Side-chain replacements in a minibinder against RuvC

The target is the crossover junction endodeoxyribonuclease RuvC from Alistipes.

Target sequence: MESPGSNSGRLTRSEILALDVATTTGYYSLHGSGAWRFHATRHRRTYLAFYRTLREFVLRHGIRRIVAEDVSFNAHNRDFRKLSELRGIVLLLSEELELLPVEFVNAASLKKFATGDGRADKGRMIAACIDDYRFHPSSHDEADAFLLFHYYVRKYRIR

Starting binder sequence: NKVEKFAKELTELIRGAKTIEDLNAFVDSYKDEIDDFLEDNFDDDDDEEYEEAQEVEDELEAILFQVYVEKLRELLKQQ

Co-folded model of the target and the binder:
Amino acid sequence: MESPGSNSGRLTRSEILALDVATTTGYYSLHGSGAWRFHATRHRRTYLAFYRTLREFVLRHGIRRIVAEDVSFNAHNRDFRKLSELRGIVLLLSEELELLPVEFVNAASLKKFATGDGRADKGRMIAACIDDYRFHPSSHDEADAFLLFHYYVRKYRIR
Amino acid sequence: NKVEKFAKELTELIRGAKTIEDLNAFVDSYKDEIDDFLEDNFDDDDDEEYEEAQEVEDELEAILFQVYVEKLRELLKQQ
């Protein structure tokens, strides 16, 4: 079954990849979901591994839009700097492959979407996955990516 | 073995949680606990040990997350 004008046409759910970007990156798409681990070592090039993993997934599955959770600025937090660097790789890849612009979603908006409370804790986010979507994540990272996917789909009424 | 002992210690912490707040504190720290354990027990400059550590991390996270969800559901029923 083909959609008329799929390459230049309306974005569909199968073309969306949601990412919870970190050294352990949660991901969700209709093609698969889980977590990718990119722990730094002297022998592993974390940035290159992240780039290659993401690029292969995007090309293999015809992803046209990446949706990612935004990060709050904190110049003194080592985790923030690493997340910003990985975010930069996502932006570079999106431009390289001529994808639709990356959509960034702030954490409070996602939490409010999922639970009705912009300050919901992680347990409430997990409960929302299970109770409202019958989705049983294997990690917090996968859960956040799952909810991010559905946030985007709902907000823009993607079919 | 030491992986099984570590997993048992962490699952017992989860099962001992009395409140959602206790459980949230565990969630905020457990990845650091796993990272510390792996750094203490595997040489990340040895490719074979690095791959083994990745498999151990996957297994630990799966075990811990299952126990976490069970405890979360238990505590939510008490509210």
């Amino acid at each position: 079954m083909e959609s008329p004008g799929s390459n230049s046409g309306r974005l569909t759910r199968s073309e969306i990849l949601a990412l919870d970007v970190a050294t352990t990156t949660g991901y969700y798409s209709l093609h698969g979901s889980g977590a990718w681990r990119f722990h730094a070592t002297r022998h592993r090039r974390t940035y290159l591994a992240f780039y290659r993993t993401l690029r292969e997934f995007v090309l293999r599955h015809g992803i046209r839009r990446i949706v990612a959770e935004d990060v709050s600025f904190n110049a003194h937090n080592r985790d923030f700097r690493k997340l910003s660097e990985l975010r930069g790789i996502v932006l570079l890849l999106s431009e390289e492959l001529e994808l639709l612009p990356v959509e960034f979603v702030n954490a409070a908006s996602l939490k409010k979407f999922a639970t009705g409370d912009g300050r919901a804790d992680k347990g409430r986010m997990i409960a929302a996955c299970i109770d409202d979507y019958r989705f049983h994540p294997s990690s917090h990272d996968e859960a956040d990516a799952f909810l991010l996917f559905h946030y985007y789909v709902r907000k823009y009424r993607i079919r | 073995n030491k992986v099984e002992k570590f997993a048992k210690e962490l699952t017992e912490l989860i099962r001992g949680a009395k409140t959602i707040e206790d459980l949230n504190a565990f969630v905020d720290s457990y990845k650091d606990e796993i990272d510390d354990f792996l750094e203490d027990n595997f040489d990340d400059d040895d490719d074979e040990e690095y791959e083994e550590a990745q498999e151990v991390e996957d297994e630990l996270e799966a075990i811990l997350f299952q126990v976490y969800v069970e405890k979360l559901r238990e505590l939510l029923k008490q509210q």

All structures and changes in binding described here come from a computer model's assessment of predicted interfaces, and none was measured.

The first variant, D40E/R73Y, was predicted to bind better than the starting design. R73, on the binder's third helix, had formed a salt bridge with target D131. Tyrosine kept a hydrogen bond to D131 and also lay against target A127, I130 and D131, so its ring may have covered a partly nonpolar patch that arginine had left unused. Position 40, in the second helix, made no lasting contact with either side chain. Both replacements were carried forward in the incumbent, the best design so far.

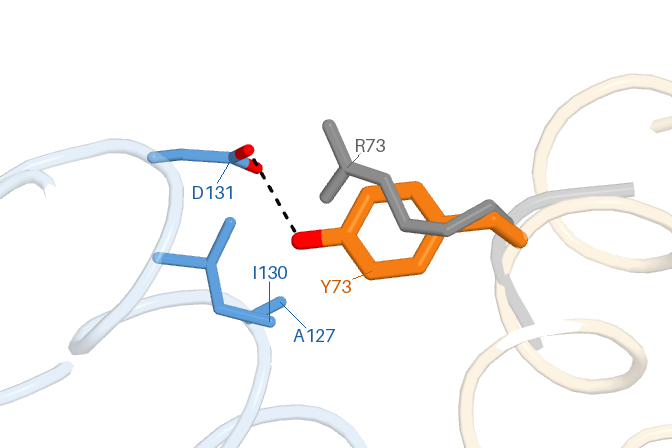
R73Y beside target A127, I130 and D131, with the old side chain in gray, the new one in orange and target residues in blue. Only one of the repeated predictions is pictured each time, with dashes for its possible hydrogen bonds; only those that persist from model to model count as bonds in the text.

D44E/L72M was predicted to bind far worse than the incumbent. In the binder's loop, D44 had formed a salt bridge with target R42, whereas glutamate only rested against T41 and R42. On the third helix, L72 had fitted against target G123 and I126, and methionine kept only G123. Either loss could have mattered, and the variant was dropped.

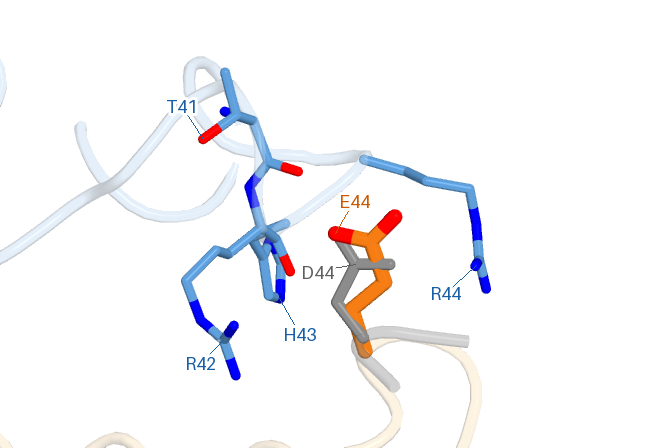
D44E with target T41, R42, H43 and R44.

Predicted binding was also sharply reduced for D35E/L72K, which was discarded. D35, in the binder's second helix, had only grazed target H39. The model could not place this variant reliably, leaving no new contacts to read. A plausible cause was the charged lysine in place of a leucine that had covered target G123 and I126, since burying an unpaired charge is costly.

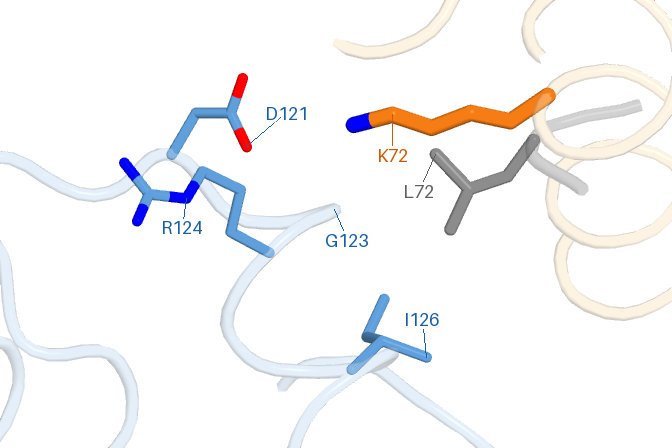
L72K with target D121, G123, R124 and I126.

D44H/D45W, in the binder's loop, left predicted binding essentially unchanged, so the incumbent stayed. Histidine gave up the salt bridge to target R42, but its backbone hydrogen-bonded to target R44. Tryptophan leaned on that same arginine, which D45 had hardly reached. Binder E61 also lost its salt bridge to target R37. The gains and losses may have balanced.

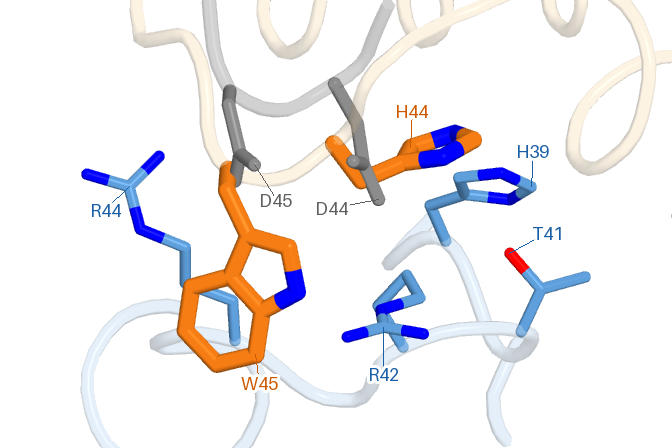
D44H and D45W with target H39, T41, R42 and R44.

With K31E/E61D, predicted binding again stayed about level, and neither replacement was kept. Reversing the charge at 31, in the second helix, removed a salt bridge to target D141. On the third helix, the shorter D61 still paired with target R37 and no longer sat close to the like charge of D141. That relief may have offset the lost bridge, or the bridge may have been worth little.

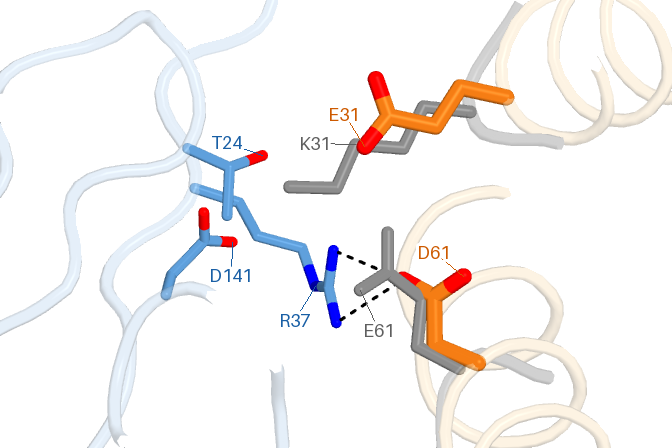
E61D and K31E with target T24, R37 and D141.

Y50F/E61D was expected to reduce affinity greatly and was set aside. Y50, on the third helix, had rested against target H39, but phenylalanine, which lacks the hydroxyl, lay against R42 instead. D61 kept the salt bridge to target R37 with less close packing, and binder K31 came near that positive charge. Because E61D had been tolerated alongside K31E, suspicion fell on Y50F, although it was not tested alone.

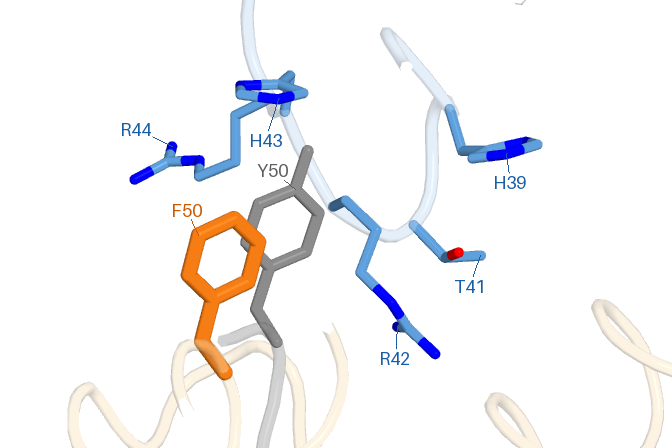
Y50F with target H39, T41, R42, H43 and R44.

L38M/E61K made little difference to predicted binding, and the incumbent remained. Methionine, in the second helix, lost the leucine's contact with target H39. Lysine at 61 turned a salt bridge with target R37 into a meeting of like charges, and the bridge from binder K31 to target D141 disappeared too. Binder N24 gained contact with target K122, but the contacts did not explain why so many losses cost so little.

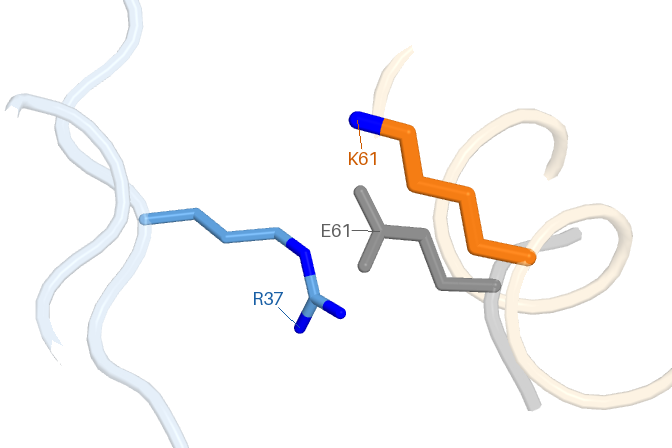
E61K with target R37.

For Y30L/Y73Q, predicted binding was greatly reduced, and the variant was dropped. Y30, in the second helix, had only brushed target H140, and leucine made no stable contact. Glutamine at 73 just reached target I130, giving up the tyrosine's coverage of A127 and its hydrogen bond to D131. The binder also shifted on the target, loosening its contacts with H140, D141 and R42. Losing the ring at 73 may have removed an anchor.

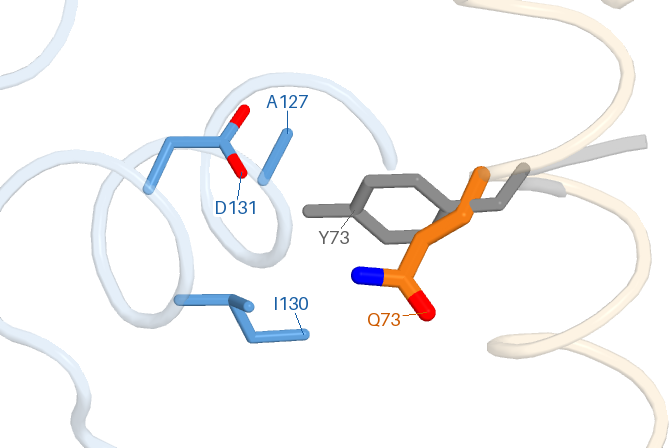
Y73Q with target A127, I130 and D131.

Q54A/L72K was predicted to bind much worse and was not kept. Q54, on the third helix, had made only glancing contact with target R37 and H39. No dependable arrangement of the complex emerged, just as with the earlier L72K variant. The same result with a different partner replacement strengthened the inference that the surface at target G123 and I126 accommodated lysine poorly.

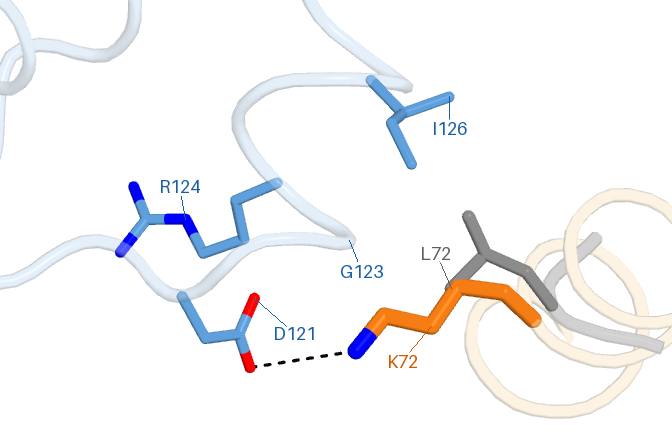
L72K with target D121, G123, R124 and I126.

D35Y/Y73V was expected to reduce affinity sharply, so the incumbent held. Tyrosine at 35 skimmed target H39, much as aspartate had. Valine at 73 lost all lasting contact with target A127, I130 and D131. Taken with the glutamine variant, this suggested that neither a polar group nor a small nonpolar one was enough there. Tyrosine offered reach, a broad face and a hydrogen bond together.

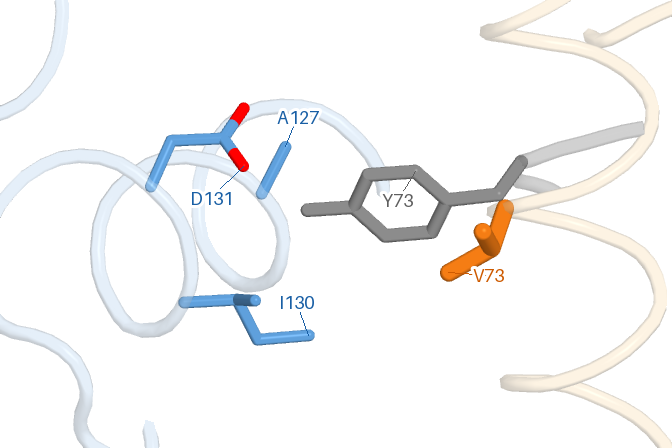
Y73V with target A127, I130 and D131.

Predicted binding was about the same for D35T/D44Y, which was not adopted. Threonine lost the faint contact between position 35 and target H39. Tyrosine at 44 traded the salt bridge with target R42 for packing against T41 and a bond from its own backbone to target R44. As with histidine, a backbone bond accompanied a neutral result, hinting that the loop could do without the bridge when it found another hold.

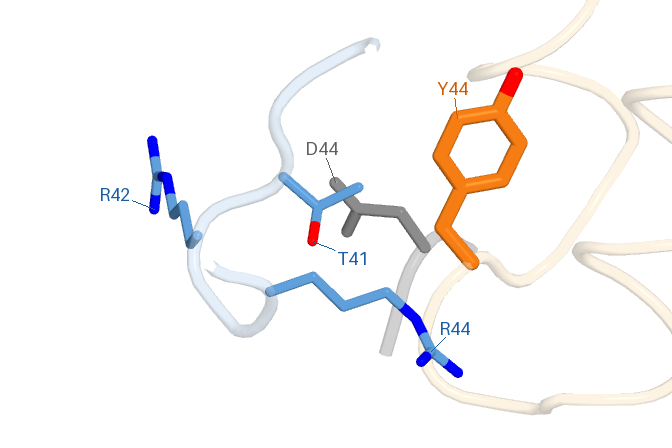
D44Y with target T41, R42 and R44.

N24G/V69Y was predicted to bind far worse and was discarded. N24, in the second helix, had lain against target D121 and hydrogen-bonded to it, while V69, in the third, had lightly touched target I126 and I130. The variant could not be positioned with confidence. Glycine removes a side chain and tends to destabilize helices, and tyrosine may have been too bulky for the space at 69, but these explanations could not be separated.

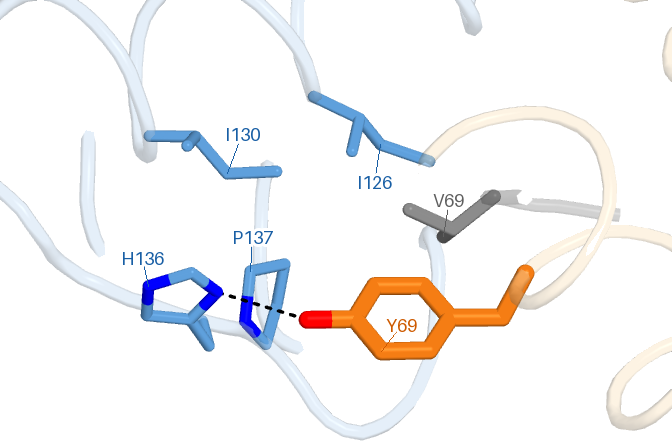
V69Y with target I126, I130, H136 and P137.

V27Y/F65L reduced predicted binding and was not carried forward. V27, in the second helix, had sat against target K122 and H140, which tyrosine only grazed. F65, on the third helix, had spanned target I126, P137, S138, S139 and H140, and the smaller leucine lost I126 and H140. Binder Y68 and L72 also slipped off H140 and I126, respectively. New contacts with target R37 and G123 apparently did not make up for this thinner packing.

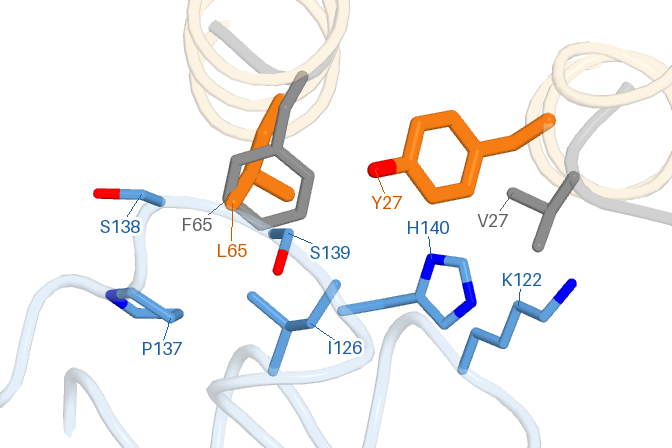
F65L and V27Y with target K122, I126, P137, S138, S139 and H140.

D35F/E57T produced no real change in predicted binding, and the incumbent was retained. Phenylalanine at 35 reached target T41, while binder D44 lost its packing against R42. Threonine at 57, on the third helix, rested against target R37 as glutamate had. The glutamate had not been forming a salt bridge there, which may explain why its charge seemed dispensable.

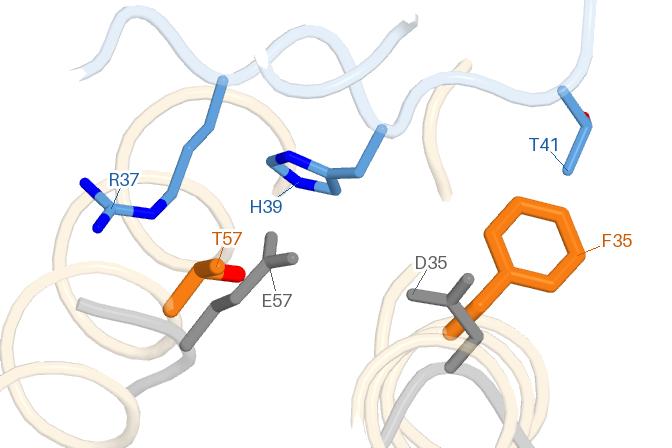
E57T and D35F with target R37, H39 and T41.

V27S/D45V was predicted to bind better. With serine at 27, the valine's packing against target K122 and H140 gave way to a hydrogen bond from the binder's backbone to K122. In the loop, where D45 had scarcely met target R44, valine settled against H43 and bonded to R44 through its backbone. Neighboring binder D44 moved off target R42, gaining contact with T41 and hydrogen bonds to the side chain and backbone of H43. A better-seated loop may explain the gain, though serine could have contributed. Both replacements joined D40E/R73Y in the new incumbent.

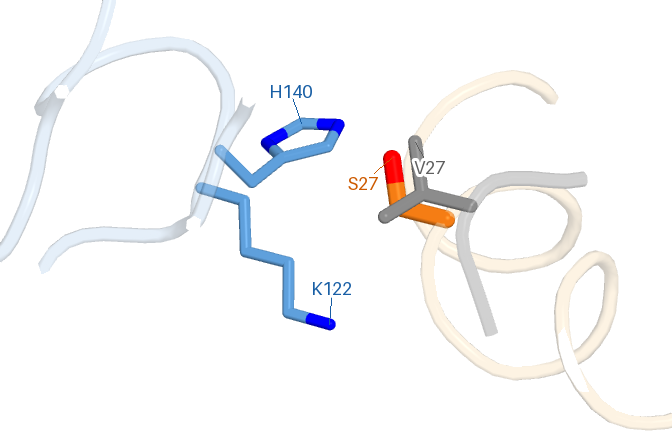
V27S with target K122 and H140.

L38F/E39F, in the second helix, was predicted to bind worse than this new incumbent and was dropped. Neither phenylalanine engaged the target consistently, so the leucine's contact with target H39 was lost. Binder D44 let go of target T41 and the H43 backbone, while binder V45, D47 and Y50 picked up R42. Since methionine at 38 had lost H39 without evident cost, the rearranged loop or the two unpartnered rings seemed likelier causes.

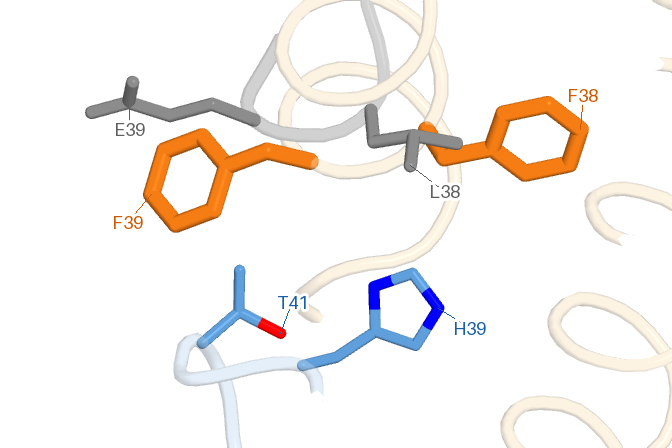
L38F and E39F with target H39 and T41.

With E39F/D47E, predicted binding fell steeply, and the incumbent stood. Binder position 39 again made no lasting contact, and glutamate at 47, early in the third helix, kept the aspartate's salt bridge to target R44. The replaced residues' own contacts therefore did not explain the result. Binder D44, however, lost its packing and hydrogen bonds with target H43, suggesting an indirect disturbance of the loop.

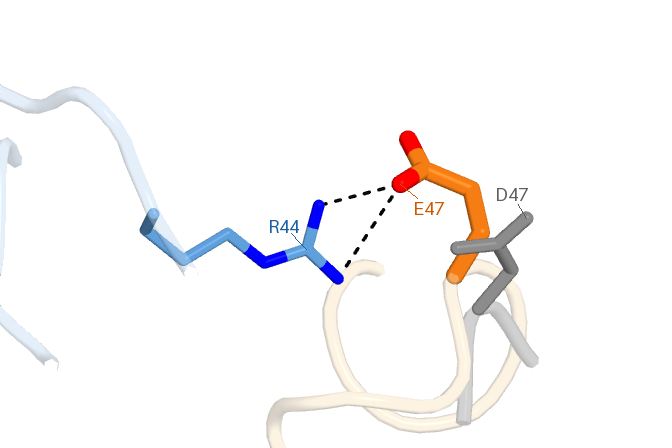
D47E with target R44, the old binder superimposed on the new pose.

S27V/Y50W was expected to reduce affinity and was not kept. Restoring valine at 27 brought back the packing against target K122 and H140 in place of the backbone bond. Y50 had been hydrogen-bonded to the backbone of target H39 and nestled against H39, T41 and R44, whereas tryptophan retained only the packing with H39. Binder D44 again lost target H43. The larger ring may have fitted poorly, but the reversion at 27 could have shared the cost.

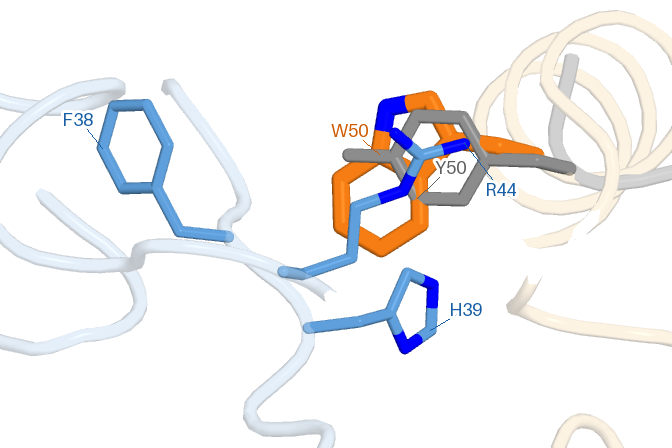
Y50W with target F38, H39 and R44, the old binder superimposed on the new pose.

The best design overall was thus the one carrying V27S/D40E/D45V/R73Y. It was predicted to bind far better than the starting design, with a confidently modelled interface.

Final binder sequence: NKVEKFAKELTELIRGAKTIEDLNAFSDSYKDEIDDFLEENFDDVDDEEYEEAQEVEDELEAILFQVYVEKLYELLKQQ

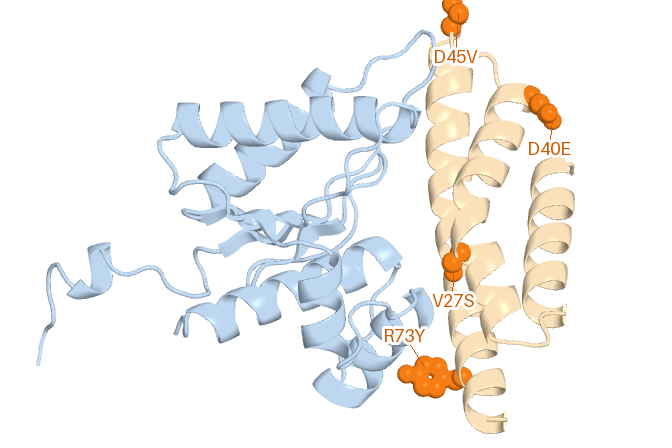
The whole final complex, with the target in pale blue, the binder in pale orange and side chains that differ from the start as orange spheres.

Because replacements always came in pairs, the lessons for single positions remain inferences. The predictions most consistently favored a well-packed third helix. They favored tyrosine at binder position 73, covering target A127 and I130 while bonding to D131, and leucine at 72 against G123 and I126. They also supported phenylalanine at 65, across target I126 and P137 to H140, with binder Y68 alongside on H140. Variants with lysine or methionine at 72, glutamine or valine at 73, or leucine at 65 all had reduced predicted binding.

Along the target loop from H39 to R44, the predictions favored close fit and hydrogen bonds: tyrosine at binder position 50 over either other aromatic tried, and aspartate at 44 beside valine at 45, with aspartate at 47 pairing with target R44. On the second helix, they favored asparagine at 24 facing target D121 and a small serine at 27 near K122. They argued against variants with phenylalanine at binder position 39, or with glycine at 24 together with tyrosine at 69. Charge at binder positions 31, 57 and 61 appeared more negotiable, so the predictions gave priority to the packing at 65, 72 and 73 and the fit of the loop over any one of those charges.